The target was a dirigent protein from Triticum.

Target sequence: MAAKNPSYFQSIPLQQIIEQKELRLHLYIFQQWSKGPRQNQQIMTNLQLPNQCGLSTVNDWPIRDGPGHNADIVARGRGLHFGTAIDEADYFHSFVIIFTDERFKGSSLQVLGTSKASSPDGEWAITGGTGEFAFAQGVVAHKMFGRDHASCFRELHIRVLCLAFPKPVSEINSSNAFFYSS

Starting minibinder sequence: SEELTEEERAEAIERALQMMLAGISSDTTPEKREMARDFLEELSDEELRERLAENEEQEAKEAQ

Here is the predicted structure of the unmutated complex.
Amino acid sequence: MAAKNPSYFQSIPLQQIIEQKELRLHLYIFQQWSKGPRQNQQIMTNLQLPNQCGLSTVNDWPIRDGPGHNADIVARGRGLHFGTAIDEADYFHSFVIIFTDERFKGSSLQVLGTSKASSPDGEWAITGGTGEFAFAQGVVAHKMFGRDHASCFRELHIRVLCLAFPKPVSEINSSNAFFYSS
Amino acid sequence: SEELTEEERAEAIERALQMMLAGISSDTTPEKREMARDFLEELSDEELRERLAENEEQEAKEAQ
């Protein structure tokens, strides 16, 4: 019975050599949960449990390319985070770094991980990306360097493994052109 | 009506900065410290006063 091939998939060999590159980003997040003109996250639900377990928050954080207040915003951190532990304040994060600078505009990195209020430094996974970051994998090392009851600052060191596809040729045969952007 | 004098504002910013840096890993670099200060310098007097009041309230809850 050799005639039963599933028509719903194909296995296509990749070229033997696809360059991989490590992109390193050094970025800075500002977070403010208190009300005011600089608020960039908002509680959606609060279960009133110890250690903010079940406190759910939406965020849209400015992400800058330098430590100064006047450094350019190059991305936004948009998504959700929640308190998910009963015995300590431990926040599960699921958000996307959406780039707005000229170099990476239209591309994104997907972030997943946790951080603790009592030990706020750590790592988050980069689980994927879009645009120039398609197939991305990596790690965000994050360090909080300022926090009060209204806001905080985080420093990010991001290491991303990216596939380096050949640069597009600006001219191609028109009969072969599919899905080109540019 | 609730404006801070120049000296009061400078003291408020320094107090707020110390509270932001307290309990965070030691040896924050000068650049990071100045980032936090620059942010506080951009706050209005009202925002700064409100921030200090909330921080003092939380500090009182954690004391004892």

All structures and changes in binding were predicted computationally, and none was measured in the laboratory.

## Design 1

With E to Q at position 42 and E to K at position 62 of the binder, the complex was predicted to be about as stable as before. In helix 2, Q42 kept the backbone hydrogen bond to target R38 but no longer lay against target H69. Position 62, in helix 3, had no lasting contact with either charge. The starting design remained the running best.

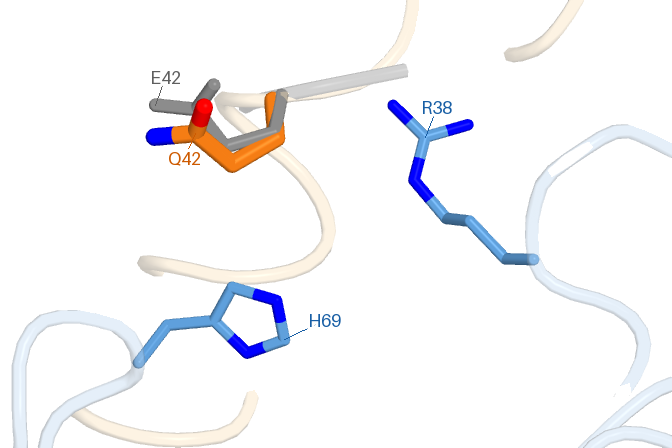
E to Q at position 42 beside target R38 and H69, with the old side chain gray, the new one orange and target residues blue. The close-ups each come from a single predicted structure, whose polar contacts are dashed; the description keeps to bonds found in a majority of the models.

## Design 2

A to I at position 36, set against the running best, gave the variant a large advantage in predicted binding. The alanine in helix 2 had only grazed target F153, whereas isoleucine packed against both F145 and F153 on the target's strands. The larger, branched side chain probably filled a hydrophobic gap over these rings. Binder D38 also gained packing and a hydrogen bond with target H69. This design became the running best.

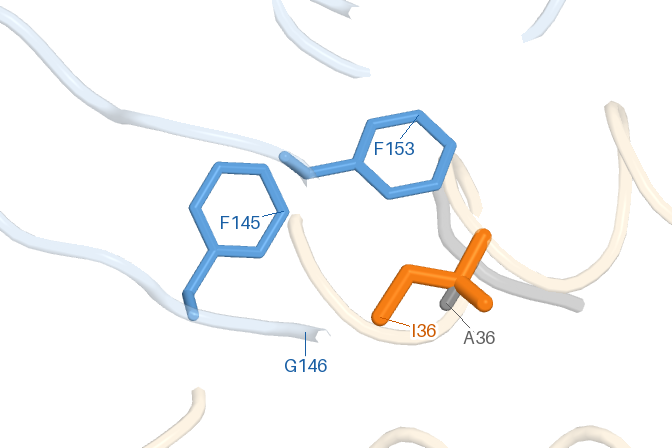
A to I at position 36, with target F145, G146 and F153.

## Design 3

After D to P at position 27 and M to A at position 35, the binder was predicted to hold the target more tightly than the running best did. M35 in helix 2 had reached target Y28, P67, F145 and F153, while alanine retained only P67. Loop position 27 made no persistent contact in either form. The contacts therefore did not explain the gain. Proline may have stiffened the loop, or alanine may have eased crowding beside binder I36, but neither was tested alone. Both substitutions were carried forward.

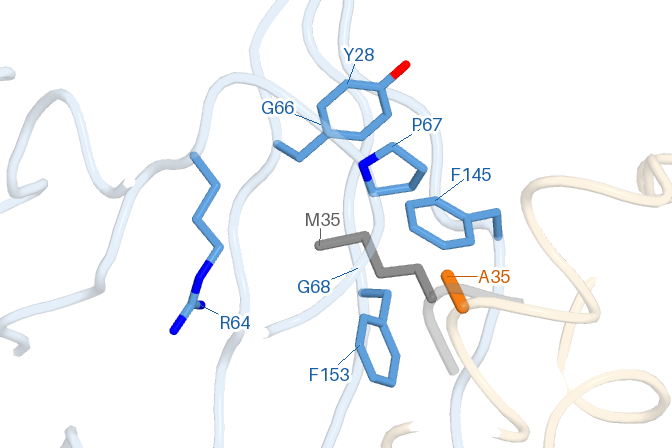
M to A at position 35, with target residues including Y28, P67, F145 and F153.

## Design 4

Introduced into this binder, E to D at position 42 had no appreciable effect on predicted binding. The shorter acid stayed against target H69 and added a hydrogen bond to it, which may have done little more than replace one to water. The substitution was not kept.

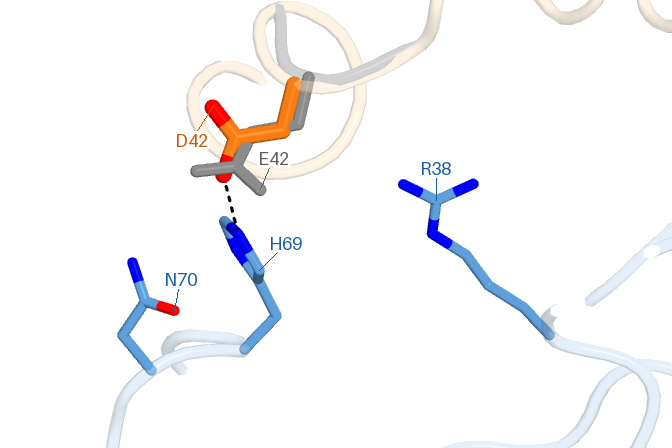
E to D at position 42, with target R38, H69 and N70.

## Design 5

With I to W at position 24, F to Y at position 39, E to Q at position 50 and A to Q at position 63, the modelled complex was about as stable as before. W24 extended the loop's contacts to target P120 and R147. Y39 stayed on target F30 and F153, reached further neighbors and hydrogen bonded to target Q32, while binder R51 lost its own bond to that residue. Neither new glutamine engaged the target, and the salt bridge from binder E47 to target R38 disappeared. Gains and losses may have cancelled, and the running best stood.

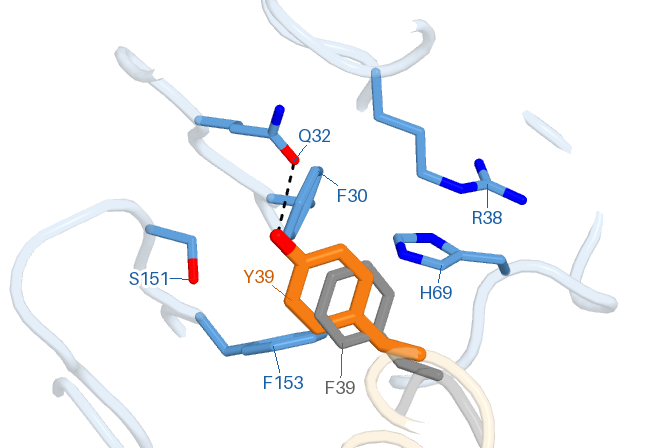
F to Y at position 39, with target residues including F30, Q32 and F153.

## Design 6

D to E at position 38 tied with the running best in predicted binding. This helix 2 residue had skimmed target H69, and the longer glutamate merely brushed N70 as well, apparently remaining too peripheral to matter. Aspartate was retained.

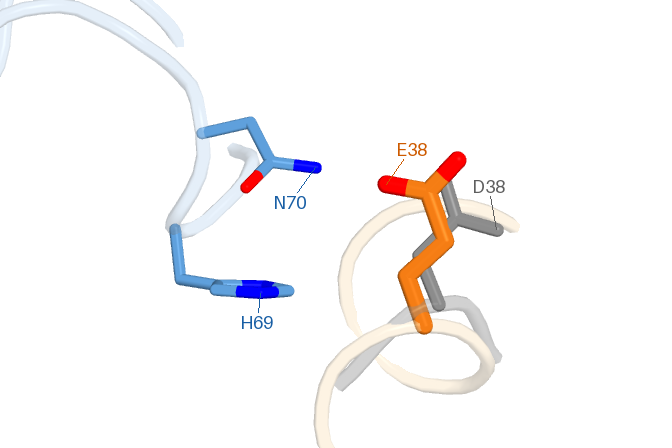
D to E at position 38, with target H69 and N70.

## Design 7

After D to K at position 38 and E to D at position 59, the binder was expected to hold on about as tightly as the running best. The substitutions removed faint contacts with target H69 and H149, respectively. Backbone hydrogen bonds to the target appeared at binder E50, K61 and Q64 without evident benefit, and neither substitution was kept.

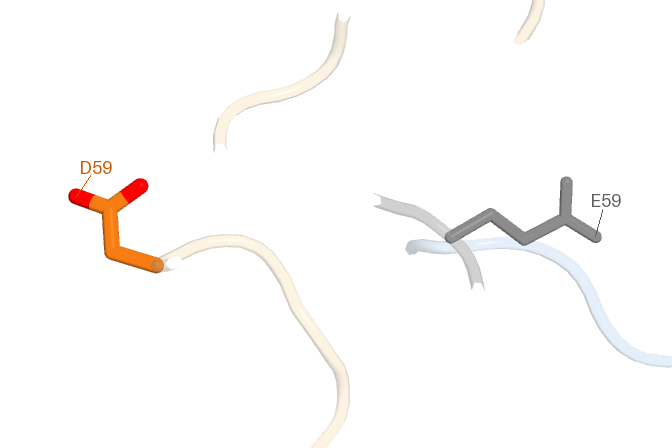
E to D at position 59, with the old binder laid onto the new pose and no target residue close enough to draw.

## Design 8

Introduced together, E to P at position 6, Q to E at position 18, M to H at position 20 and K to E at position 32 left predicted binding essentially unchanged. Positions 6 and 18 lay outside the interface. In helix 1, H20 preserved methionine's packing and its main-chain hydrogen bond with target R147, a bond that needs no particular side chain. Charge reversal at position 32 exchanged a salt bridge with target E155 for one with target K143, but left the new acid close to E155. The set was not adopted.

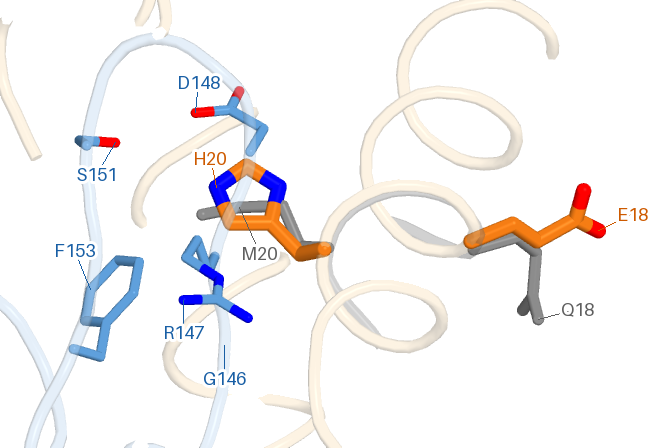
M to H at position 20 and Q to E at position 18, with target residues including R147, D148 and F153.

## Design 9

Once the binder acquired M to Q at position 19, E to A at position 31, E to D at position 59 and Q to A at position 64, the computed stability of the complex was much as before. Q19 remained marginal, A31 gave up most of the contact with target P67, and D59 fell short of target H149. Terminal A64 traded a hydrogen bond to target H81 for packing against H81 and Y91 and a backbone bond to R154. None of the substitutions was carried forward.

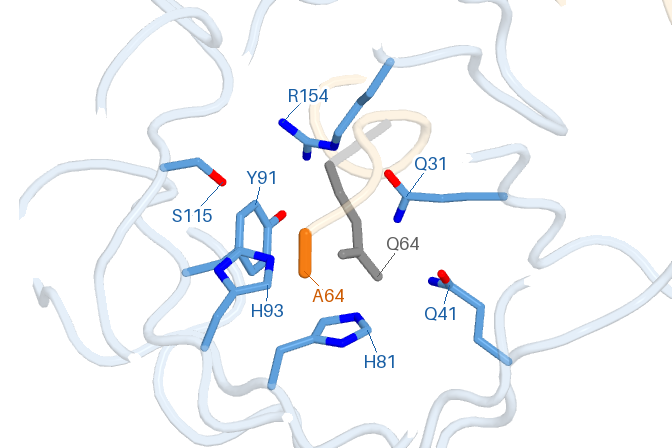
Q to A at position 64, with target residues including H81, Y91 and R154.

## Design 10

E to D at position 59 with A to M at position 63, compared with the running best, gave a tie in predicted binding. D59 again lost a glancing contact with target H149. A63 had rested on target R147, whereas methionine only brushed target W33, Q52 and Y91, suggesting that its added bulk found no pocket. The running best was unchanged.

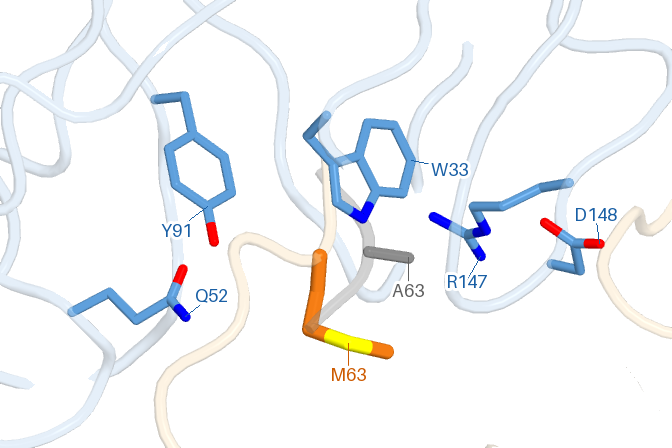
A to M at position 63, with target W33, Q52, Y91, R147 and D148.

## Design 11

After A to K at position 63, the modelled binder held the target about as tightly as the running best did. Lysine lost the contact with target R147 and formed no steady replacement, which implied that this end of helix 3 contributed little. Alanine was retained.

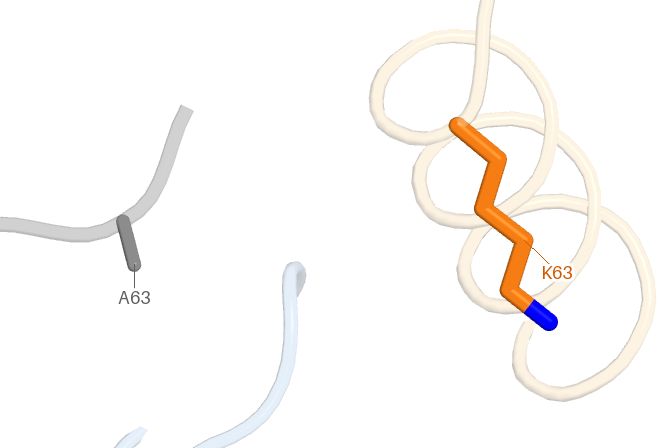
A to K at position 63, with the old binder laid onto the new pose and no target residue near enough to show.

## Design 12

In combination, L to M at position 21, E to Y at position 31, E to L at position 42 and E to Y at position 54 had no clear effect on predicted binding. M21 remained at the fringe of target F145. Binder Y31, L42 and Y54 met the same target residues as the glutamates had, namely P67, H69 and H149, respectively. These more hydrophobic side chains thus found no new partners, and the set was not kept.

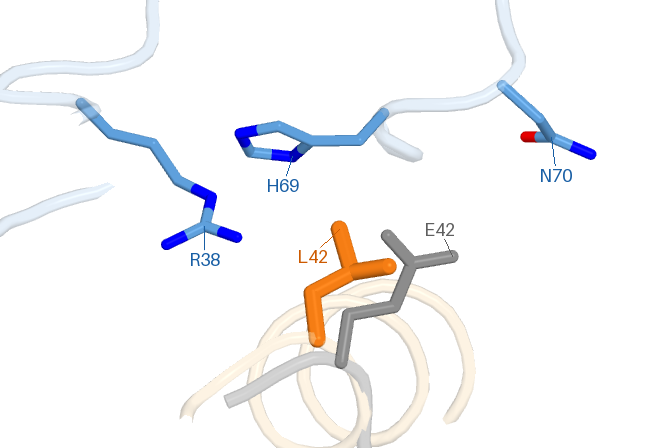
E to L at position 42, with target R38, H69 and N70.

## Design 13

With G to M at position 23, K to Q at position 32, E to D at position 42 and E to L at position 54, the complex was predicted to be more stable. G23 in helix 1 had offered a backbone hydrogen bond to target R147, whereas methionine laid a side chain along target R147, D148 and H149. From helix 3, L54 covered target A150 as well as H149. Binder Q32 replaced the salt bridge to target E155 with a hydrogen bond, and D42 hydrogen bonded to target H69 and, through the backbone, to R38.

Fuller nonpolar coverage of the target's R147 to A150 segment was a plausible cause, particularly as D42 alone had tied in design 4, but no single substitution could be credited. All four entered the running best.

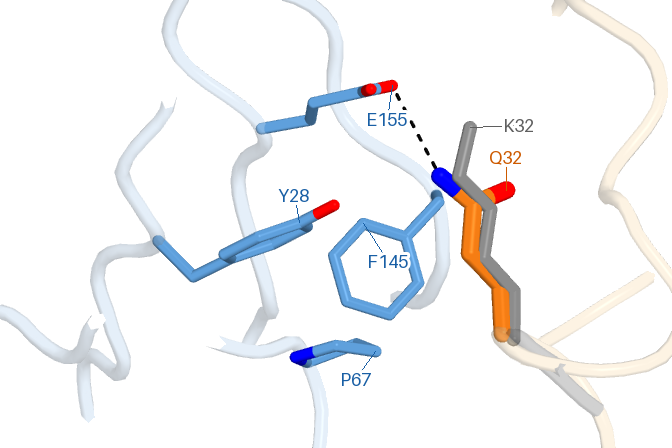
K to Q at position 32, with target Y28, P67, F145 and E155.

## Design 14

I to M at position 24 drew level with the running best in predicted binding. Methionine covered target M144, F145 and G146 as isoleucine had, although binder M23 lost some packing and S26 lost a hydrogen bond to target D121. The site appeared to accept hydrophobic side chains of different shapes, and isoleucine stayed.

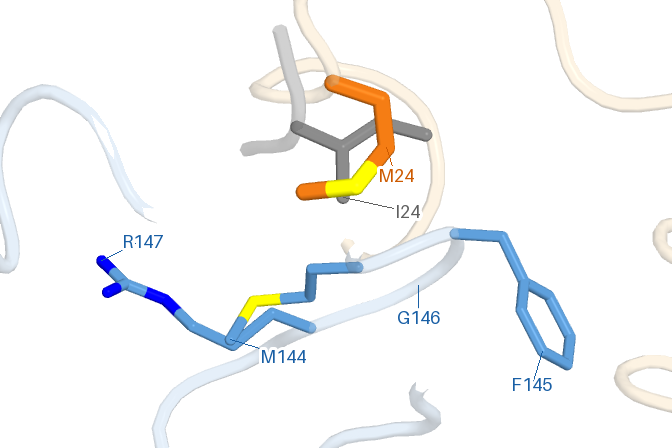
I to M at position 24, with target M144, F145, G146 and R147.

## Design 15

After S to N at position 25, L to F at position 43, N to D at position 55 and E to I at position 62, the binder was predicted to hold the target more loosely than the running best did. N55 in helix 3 had hydrogen bonded to target D148 and the H149 backbone. Aspartate, lacking the amide donor, lost these bonds and placed a negative charge beside D148. Loop residue N25 lost serine's hydrogen bond to target D121, while F43 still met target R38 and I62 remained peripheral. Repulsion and lost hydrogen bonds were likely causes, though the substitutions were not separated. All were discarded.

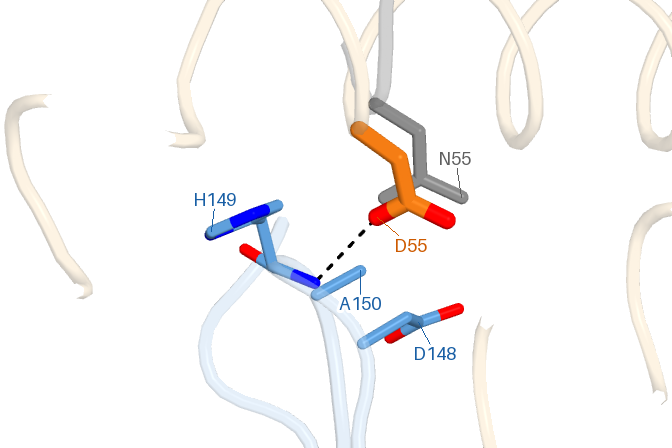
N to D at position 55, with target D148, H149 and A150.

## Design 16

Introduced alone, D to S at position 42 made little difference to predicted binding. Serine hydrogen bonded to target R38 and still touched target H69, though without aspartate's bond to it. Binder L43 and E47 lost their contacts with R38 at no evident cost. Aspartate was retained.

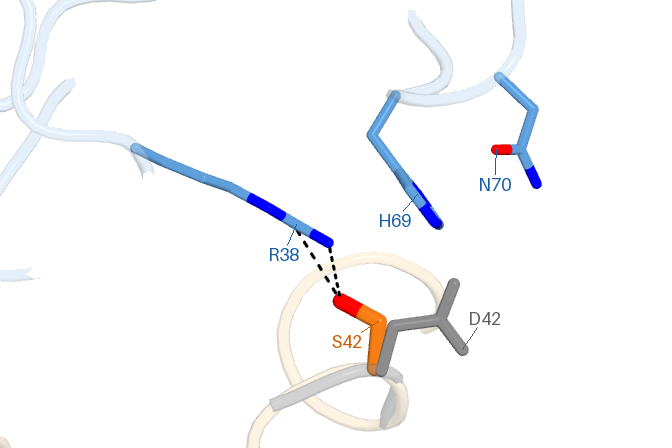
D to S at position 42, with target R38, H69 and N70.

## Design 17

With D to N at position 42, the complex was expected to be about as stable as before. Asparagine lost the hydrogen bonds to target R38 and H69 and only grazed R38. Together with the earlier variants, this suggested that bonds at this position were dispensable. The running best stood.

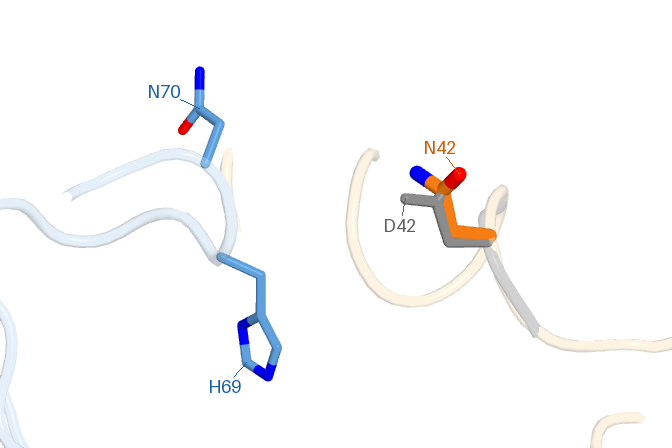
D to N at position 42, with target H69 and N70.

## Design 18

R to F at position 51 with Q to Y at position 58 left the running best with a large advantage in predicted binding. R51 in helix 3 had formed a salt bridge with target D148, hydrogen bonded to target Q32 and S151, and lain against A150. Phenylalanine, with neither charge nor donors, merely rested on D148. Y58 lost glutamine's contact with target H149, and helix 1 also lost packing. Removal of the arginine's polar network probably mattered most, although it was not isolated. Neither substitution was kept.

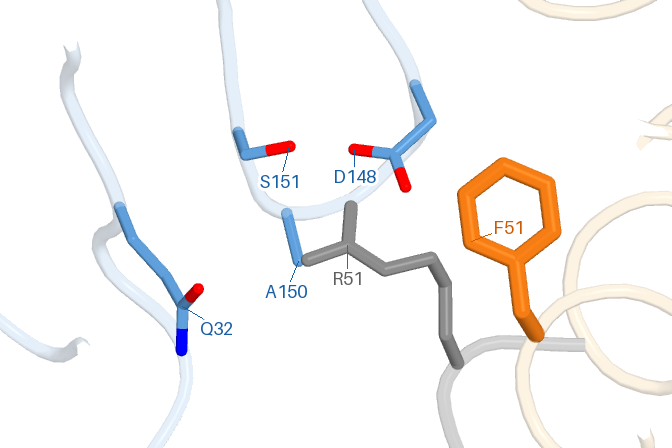
R to F at position 51, with target Q32, D148, A150 and S151.

## What the predictions favored

Design 13 was the best overall, with a confidently modelled interface and far better predicted binding than the start. It carried the new residues M23, P27, Q32, A35, I36, D42 and L54.

Final sequence: SEELTEEERAEAIERALQMMLAMISSPTTPEQREAIRDFLEDLSDEELRERLALNEEQEAKEAQ

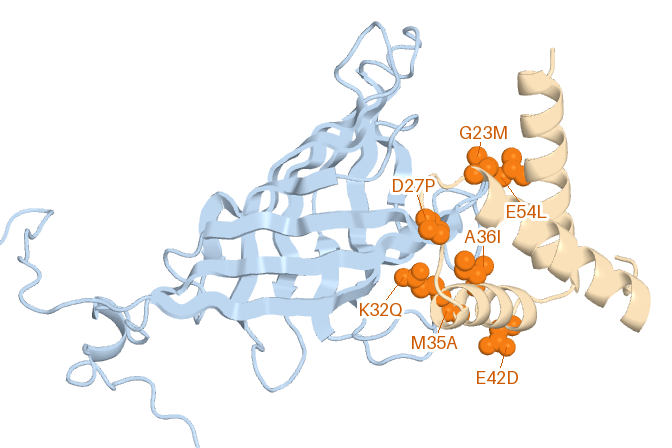
The final complex, with the target pale blue, the binder pale orange and side chains that differ from the start as orange spheres.

The predictions favored hydrophobic coverage of the target's strand surface around F30, F145 and F153, supplied by binder M20, I24, I36 and F39. Isoleucine at position 36 was the only gain traced to a single substitution. A small residue at position 35 was favored together with proline at 27, and nonpolar side chains at 23 and 54 as part of a larger set.

Around target D148 and H149, the predictions favored a positive charge at binder position 51, a neutral hydrogen bond donor at 55 and glutamine at 58. They argued against an aromatic residue at 51, an acid at 55 and possibly the loss of serine at 25, although each was tested only in combination. Substitutions at binder positions 38 and 42 or near the C terminus offered little on their own, even when they added contacts.